# An antibody Fv against the loop-rich face of a YcfA family protein

The surface covered by this Fv, on a YcfA family protein from Actinomycetota, consisted mostly of loops, with strand and helix at the margins. All structures and binding effects described here came from computational prediction, not laboratory measurement.

Target sequence: MGTKTSFPALKPAQLMAVLQREPLAYEIVRQRGSHRRLRSRNGHPDIGFSFHGGITLPPGLVRKVLVGDVGLSEDVARSLL

Starting Fv: VH: QVQLLESGAVLARPGTSVKISCKASGFIFVLYLIHWVKQRPGQGLEWIGGNFAEYGKTMYDPKFQGRVTITADTSTSTVFMELSSLRSEDTAVYYCARQTRYGLGYWGQGTLVTVSS VL: DIQMTQSPSSLSASVGDRVTITCKASQDIYDYLSWYQQKPEKAPKSLIYYASKLVDGVPSRFSGSGSGTDYTLTISSLQPEDFATYYCLQTDTLEVTFGGGTKVEIK

Computed backbone of the complex, before any changes:
């Protein structure tokens, strides 16, 4: 086990803020209830974001959004947090 | 500070190739689209192509495809543009530019390529 | 791919005139439209982004409007420093497209 930090737990608003600020620059382009479709003005892939307020997202889900959905390498994804 | 520093002016002969560079600093290189833009003397801006390094993605305008190769070196935060089979109409200033949500707000100083007979 | 038709290609105007420049996209670009000013032997300078938002430090006499396929740059009272060439740019797609440019000349 190396010295690499795991992903943090974040509230949905905190992860949304990471997605919406530079360099990812996502915007909500469609919303139905809590289900949001995000498009990046900087050309990162379209993603979905459907998380309920008040529930802290565990580290694995934060990772899944940034690495799995956005497609970032793990080190790059951590550098945004 | 965000900076895009391009390589120096080039004088080339028709039928040869040129490779110019754009060194980036002050931002997370791999997470921004870097575009190459051509401008002939007295003429408008023309998009050549771009590079999105984190995704290994390069795009080209069809009229340049086959003659242009855009590459990136993430270890030096540098984007390159190589143009082959040079013609007189390739004489132009070549800019690199970084895309953000605000458009192309950061430009290199331009590289003059002169193709002389 | 998306085509951008900018008009006029050139115009002559006097200091104090209202200047209007248009860009038409071949399809909806959802306000992913920016405007640039370029002076000779200089890189372009950003004026307007997201169709209508003014870049910080740009004088308020510049404004952008439009939506869908039709977009307009307006200079409400032309100043001596505004004689330049103006370009629109669509960034709705990764393959971006410039308009042909509008040269604004002193009358």
């Amino acid at each position: 086990m190396g010295t690499k930090t795991s992903f943090p737990a974040l509230k949905p608003a905190q992860l949304m803020a990471v997605l919406q600020r530079e360099p990812l620059a996502y915007e909500i382009v469609r919303q139905r209830g809590s289900h949001r479709r995000l498009r990046s003005r900087n050309g990162h892939p379209d993603i979905g974001f459907s998380f309920h307020g008040g529930i802290t997202l565990p580290p694995g889900l934060v990772r899944k959004v940034l690495v799995g959905d956005v497609g970032l390498s793990e080190d790059v994804a951590r550098s945004l947090l | 500070q965000v900076q895009l520093l391009e390589s120096g002016a080039v004088l080339a002969r028709p039928g040869t190739s040129v490779k110019i560079s754009c060194k980036a600093s002050g931002f997370i290189f791999v997470l921004y689209l870097i575009h190459w833009v051509k401008q002939r003397p007295g003429q408008g801006l023309e998009w050549i192509g771009g590079n999105f390094a984190e995704y290994g993605k390069t795009m080209y305008d069809p009229k340049f495809q086959g003659r242009v190769t855009i590459t990136a070196d993430t270890s030096t935060s540098t984007v390159f543009m190589e143009l082959s089979s040079l013609r007189s109409e390739d004489t132009a200033v070549y800019y690199c530019a970084r895309q953000t949500r605000y458009g192309l707000g950061y430009w290199g100083q331009g590289t003059l390529v002169t193709v002389s007979s | 791919d998306i085509q951008m038709t900018q008009s006029p290609s050139s115009l002559s105007a006097s200091v104090g005139d209202r200047v209007t420049i248009t860009c038409k996209a071949s399809q909806d670009i959802y306000d992913y439209l920016s405007w640039y000013q370029q002076k000779p032997e200089k890189a372009p300078k950003s004026l307007i982004y997201y169709a209508s938002k003014l870049v910080d430090g740009v004088p308020s006499r510049f404004s952008g409007s439009g939506s869908g396929t039709d977009y307009t740059l307006t200079i409400s009272s032309l100043q001596p420093e505004d004689f330049a060439t103006y370009y629109c740019l669509q960034t709705d797609t990764l393959e971006v497209t410039f308009g042909g440019g509008t040269k604004v000349e002193i009358k």

Numbering is sequential along each chain rather than following an antibody scheme. H: and L: mark the binder's heavy and light chains, and unprefixed residues are the target's. The starting design was the initial running best.

## The Glu22 and His44 loops

The H:F52L + H:R101Y variant was predicted to bind more weakly than the running best. H:Leu52 kept the phenylalanine's contact with Gly43 but no longer reached His44. H:Tyr101 still lay against Arg41 but, being neutral, gave up the arginine's salt bridge to Glu22. Either loss could have contributed.

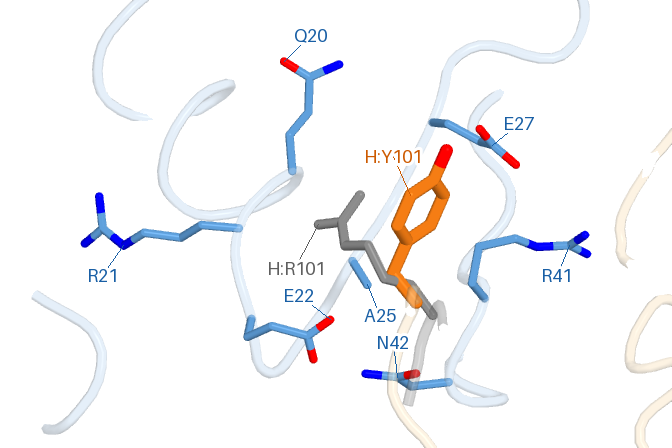
H:R101Y near Glu22, Arg41 and Asn42, with the old side chain gray, the new one orange and target residues blue. Each close-up shows one of several predicted models, with close polar atoms joined by dashes; the text follows the consensus of the predictions, so the two can differ.

With H:Y32R installed, the Fv was modelled as a far inferior binder. H:Tyr32 had hydrogen-bonded to Glu22 and rested against Pro23 and Asn42. Arginine offered a salt bridge to Glu22 and a hydrogen bond to Asn42, but these apparently could not replace a flat, rigid ring beside the proline.

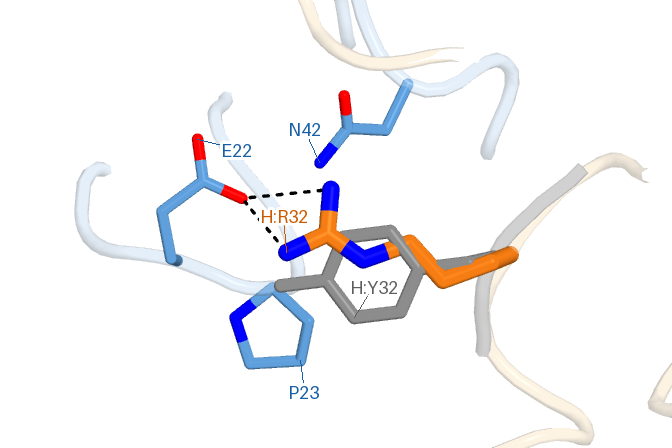
H:Y32R with Glu22, Pro23 and Asn42.

Swapped into the running best, H:F52Y severely impaired predicted binding. H:Phe52 had sat against Gly43 and His44, whereas the variant could not be placed reliably on the target. The added hydroxyl may have lacked room so close to the loop backbone.

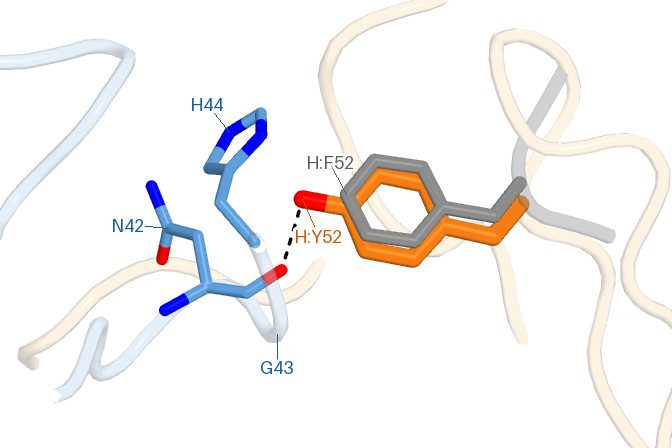
H:F52Y beside Asn42, Gly43 and His44.

## The helical patch and the heavy-chain loops

Bearing H:I28L + H:L31F, the binder was expected to bind much less strongly. H:Leu31 had nestled among Pro23, His44, Val76 and Leu80. Phenylalanine reached Leu24 and Leu72 as well, while H:Leu28 moved closer to Pro23. The extra contacts did not explain the drop, though the ring may have crowded the patch.

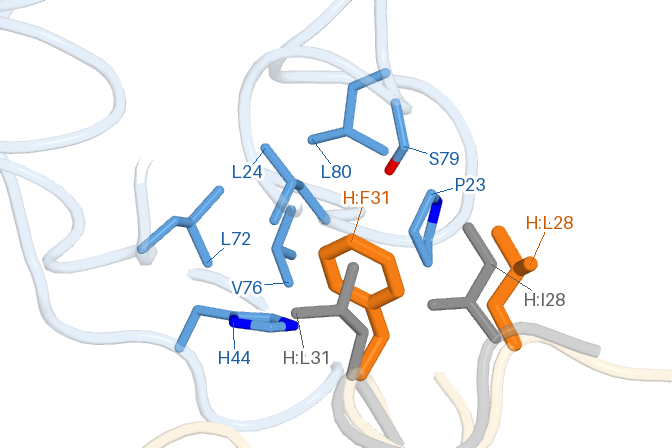
H:I28L + H:L31F among Pro23, Leu24, His44, Leu72, Val76 and Leu80.

Introduced into the running best, H:T100I produced essentially no change in computed binding. The threonine had only grazed Arg41 and Asn42, and isoleucine merely brushed Asn42, so the added hydrophobic surface probably had little to cover.

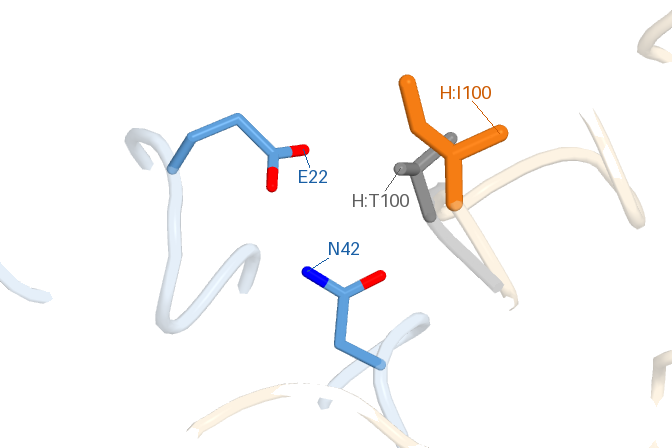
H:T100I near Glu22 and Asn42.

H:I28Y + H:E54D came out as a large predicted regression. H:Tyr28 gained a hydrogen bond to Ser79 and firmer contact with Leu80. H:Asp54 preserved the glutamate's hydrogen bonds to Ser73 and its contact with Val76. Strain from reaching those partners with a shorter side chain was possible, but the contacts showed no clear cause.

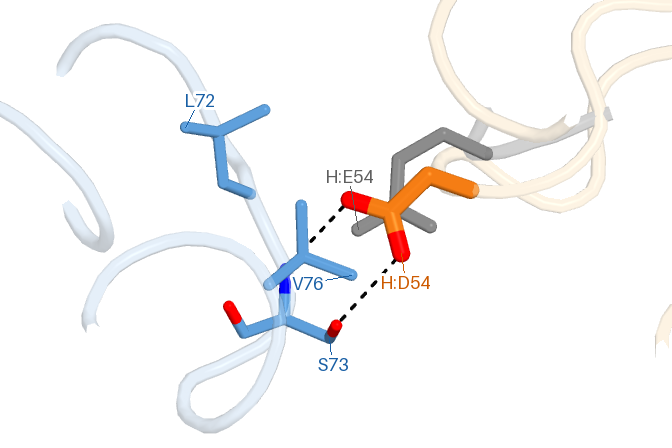
H:E54D with Leu72, Ser73 and Val76.

The H:E54T + H:Y55W variant was also predicted to bind far more weakly. No dependable binding arrangement emerged. Threonine was probably too short to bond with Ser73, and tryptophan lacked the hydroxyl of H:Tyr55, which had hydrogen-bonded to His44 and lain against Pro45 and Gly71. The two effects could not be separated.

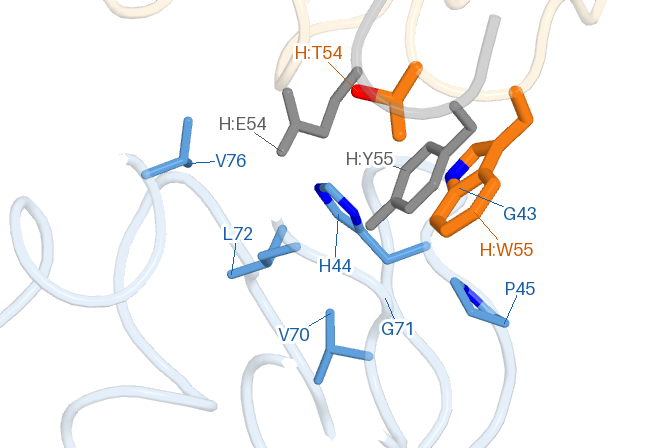
H:E54T + H:Y55W near His44, Pro45, Gly71 and Val76.

With H:T100Y installed, the Fv was modelled as a roughly equivalent binder. Even this large ring stayed at the fringe of the interface. H:Tyr102 picked up a hydrogen bond to Glu27 while H:Arg101 lost its Glu22 salt bridge, so gains and losses may have cancelled.

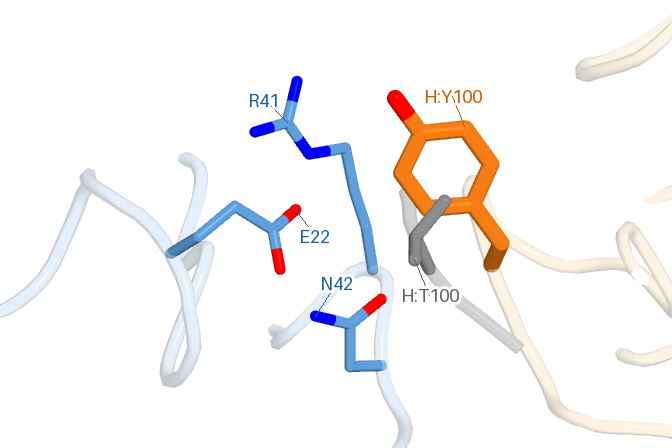
H:T100Y near Glu22, Arg41 and Asn42.

## Around Arg41 and its neighbors

Swapped in together, H:T100S + L:V55M boosted predicted binding, and this variant became the running best. H:Ser100 remained peripheral, and position L:55 had no consistent target contact before or after. However, H:Arg101 gained a backbone hydrogen bond to Glu22. The benefit was plausibly indirect, through the seating of CDR-H3, and could have come from either change.

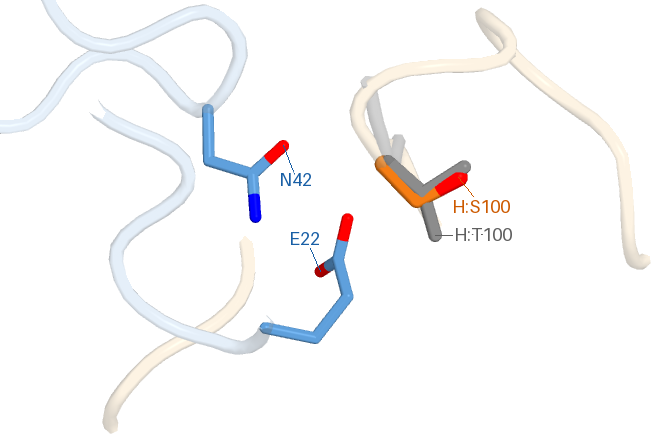
H:T100S near Glu22 and Asn42.

Bearing H:F52L as its only new change, the binder was computed to bind more strongly, so leucine was carried forward. It again touched Gly43 without reaching His44. Around it, H:Leu33 settled against Asn42, and H:Lys57 and L:Thr91 gained hydrogen bonds to Gly43 and Arg41, although some other bonds were lost. A smaller side chain may have let the target loop seat better. This also cast suspicion on H:R101Y in the first variant, albeit in a different background.

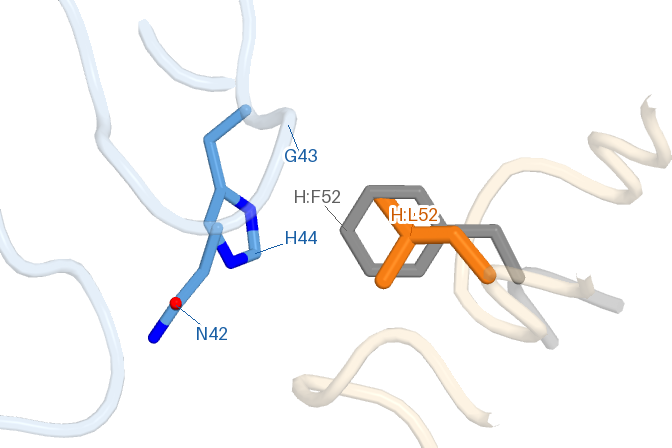
H:F52L beside Asn42, Gly43 and His44.

Introduced into the running best, H:L31Y + H:Y32I produced a large loss in predicted binding and left the Fv's placement uncertain. The pair put a bulky, polar-tipped ring into the leucine's mostly hydrophobic site and removed the hydroxyl that had bonded to Glu22. Either could have unseated CDR-H1.

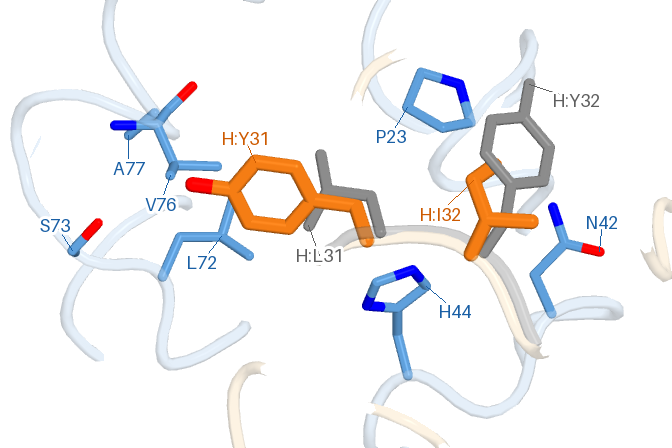
H:L31Y + H:Y32I laid onto the earlier design's pose, near Pro23, Asn42, His44 and Val76.

H:L31N + H:Q99A was likewise a steep predicted regression, with no trustworthy model of the complex. Asparagine is close to leucine in size but polar, presumably a poor match for Pro23, Val76 and Leu80. Alanine, meanwhile, could not supply H:Gln99's hydrogen bond to the Arg41 backbone.

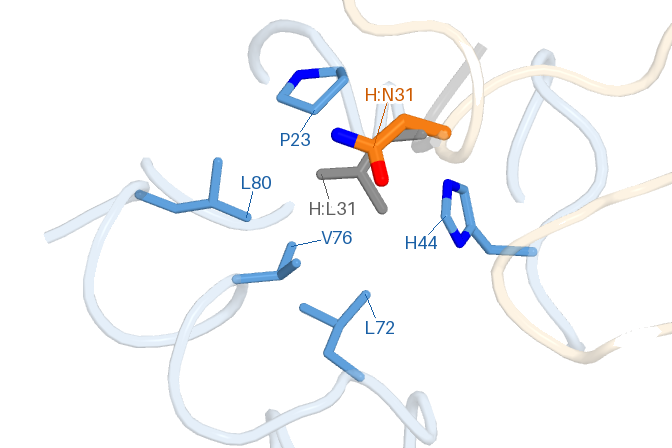
H:L31N among Pro23, His44, Val76 and Leu80.

The H:L33I + L:D92F variant was predicted to bind more strongly and took over as the running best. H:Ile33 touched Asn42 more lightly than leucine had. L:Asp92, initially salt-bridged to Arg39, had by now only skimmed Arg41, whereas L:Phe92 lay against Arg39 and hydrogen-bonded to it through its backbone. L:Asp31 also gained a salt bridge to Arg41. Aromatic rings pair well with arginine, making this a plausible source of the gain, though neither change was tested alone.

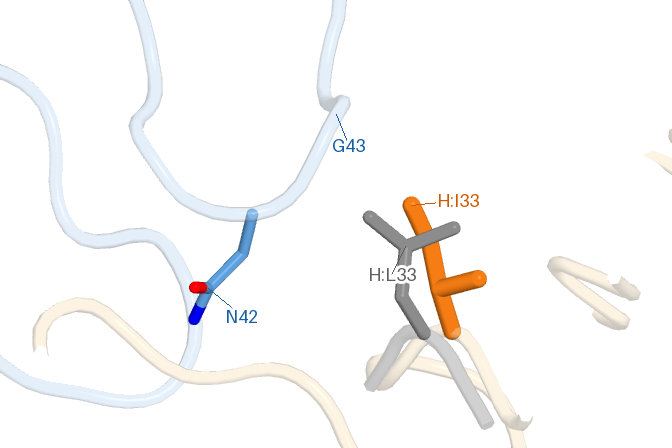
H:L33I beside Asn42 and Gly43.

## The Ser73 edge and the acidic patch

With H:E54W installed, the Fv was modelled as an inferior binder. Tryptophan traded the hydrogen bonds to Ser73 for one to the Gly71 backbone and spread over Leu72, Ser73 and Val76. Its bulk seemed to disturb the neighbors, since H:Leu31 lost Leu80 and H:Tyr55 lost Gly71.

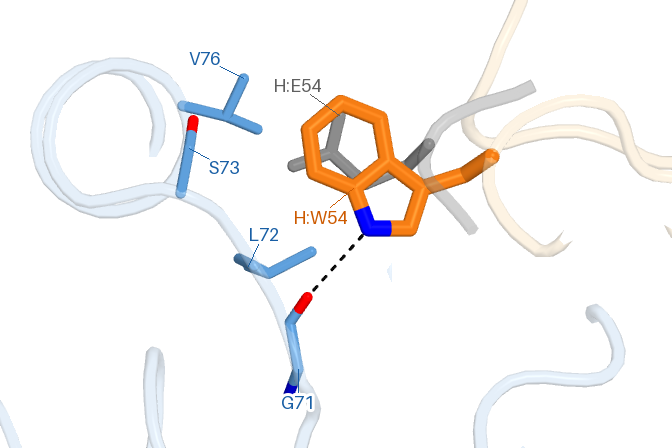
H:E54W against Gly71, Leu72, Ser73 and Val76.

Swapped into the running best, H:R101Y + L:F92D impaired predicted binding. H:Arg101 had by then bridged both Glu22 and Glu27 and bonded to the Gln20 backbone, while tyrosine retained only a backbone bond to Glu22 and contact with Arg41. Restoring L:Asp92 gave up the Arg39 contacts, and L:Asp31 lost its salt bridge, so both chains may have shared the cost.

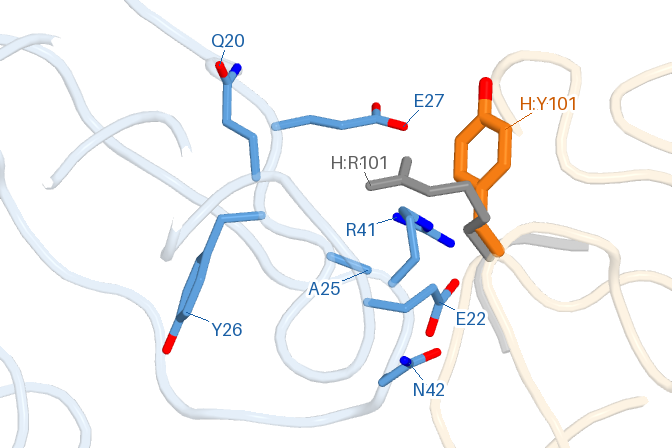
H:R101Y near Gln20, Glu22, Glu27 and Arg41.

Bearing H:V30W + H:E54S, the binder was expected to bind much less strongly. H:Trp30, like the valine, hardly reached Val76. H:Ser54 lost both Ser73 and Val76, probably for lack of length, and H:Tyr32 lost its bond to Glu22.

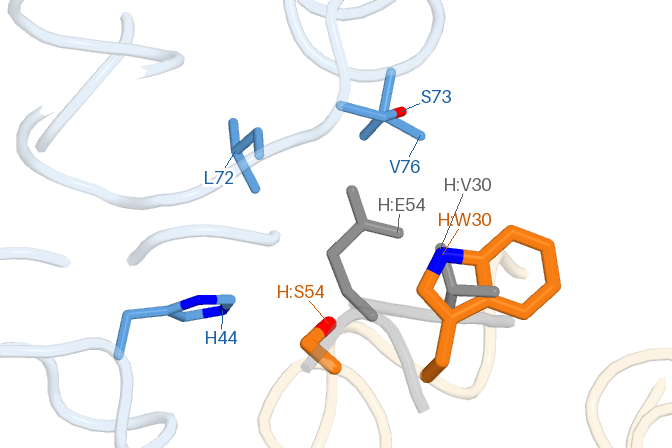
H:V30W + H:E54S near His44, Ser73 and Val76.

Introduced together, H:I33L + H:E54M produced no net change in computed binding. Position H:33 stayed marginal. H:Met54 dropped the Ser73 hydrogen bonds but lay against Leu72 and Val76, suggesting that a long, flexible hydrophobic side chain could stand in for glutamate.

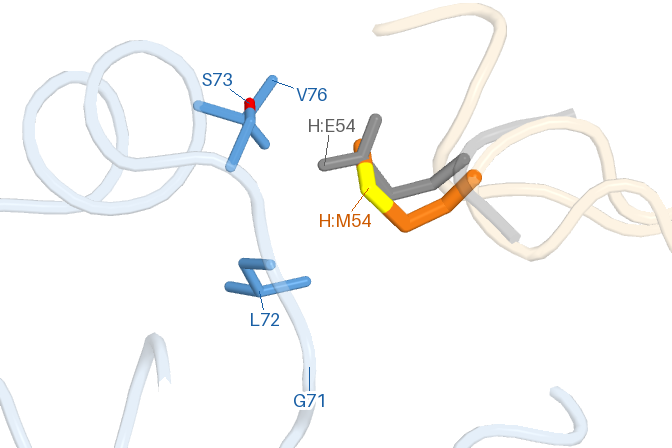
H:E54M with Leu72, Ser73 and Val76.

H:I28F + H:R101M was predicted to be about level with the running best, which was retained. H:Met101 lost both salt bridges but kept the backbone bonds to Glu22 and Asn42 and rested on Glu22 and Ala25. H:Phe28 covered Val76, Ser79 and Leu80 more fully than isoleucine had. Either this compensated, or the charge mattered less than a slender shape.

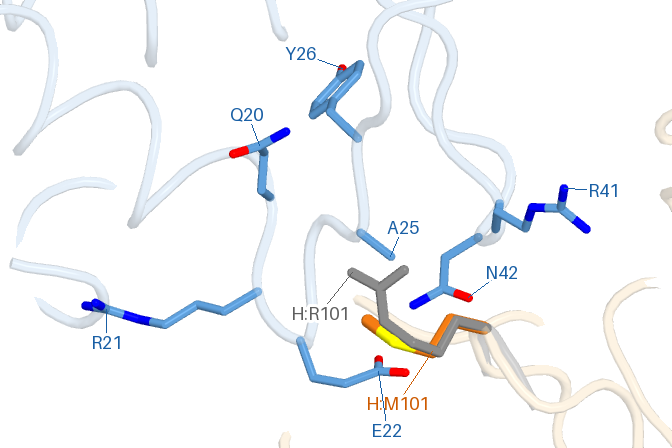
H:R101M near Glu22, Ala25, Arg41 and Asn42.

## What this surface wants from a binder

The best design overall carried H:L33I + H:F52L + H:T100S + L:V55M + L:D92F. It was predicted to bind far better than the start, with a confidently modelled interface.

Best design: VH: QVQLLESGAVLARPGTSVKISCKASGFIFVLYIIHWVKQRPGQGLEWIGGNLAEYGKTMYDPKFQGRVTITADTSTSTVFMELSSLRSEDTAVYYCARQSRYGLGYWGQGTLVTVSS VL: DIQMTQSPSSLSASVGDRVTITCKASQDIYDYLSWYQQKPEKAPKSLIYYASKLMDGVPSRFSGSGSGTDYTLTISSLQPEDFATYYCLQTFTLEVTFGGGTKVEIK

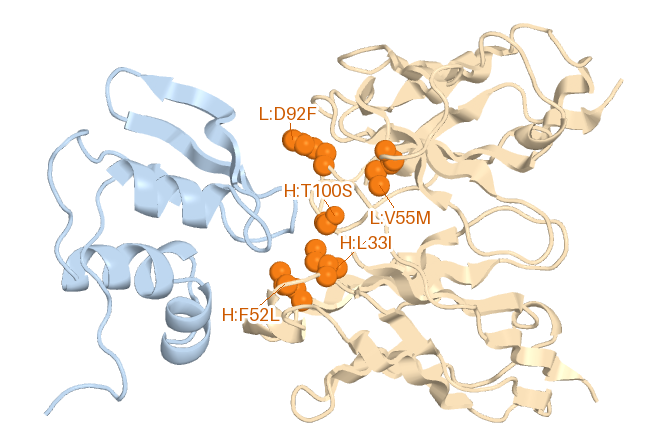
The whole final complex, with the target pale blue, the binder pale orange and side chains that differ from the start as orange spheres.

The predictions favored a mid-sized aliphatic residue, H:Leu31, on the Pro23, Val76 and Leu80 patch, with H:Tyr32 beside Glu22 and Pro23. Over Gly43 they preferred H:Leu52 to an aromatic ring. Long, unbranched side chains suited H:54 (glutamate, or methionine in a paired change) and H:101 (arginine, or possibly methionine).

H:Tyr55 at His44 and H:Gln99 at the Arg41 backbone looked worth keeping, although neither was changed alone. The light chain covered the two arginines, with L:Phe92 on Arg39 and L:Asp31, L:Tyr32 and L:Tyr50 around Arg41. Position H:100 was tolerant.

The models argued against arginine at H:32, tyrosine at H:52 and tryptophan at H:54. On the less direct evidence of paired changes, they also disfavored aromatic or polar residues at H:31, short ones at H:54 and tyrosine at H:101. Extra contacts or a new salt bridge did not by themselves mean stronger predicted binding.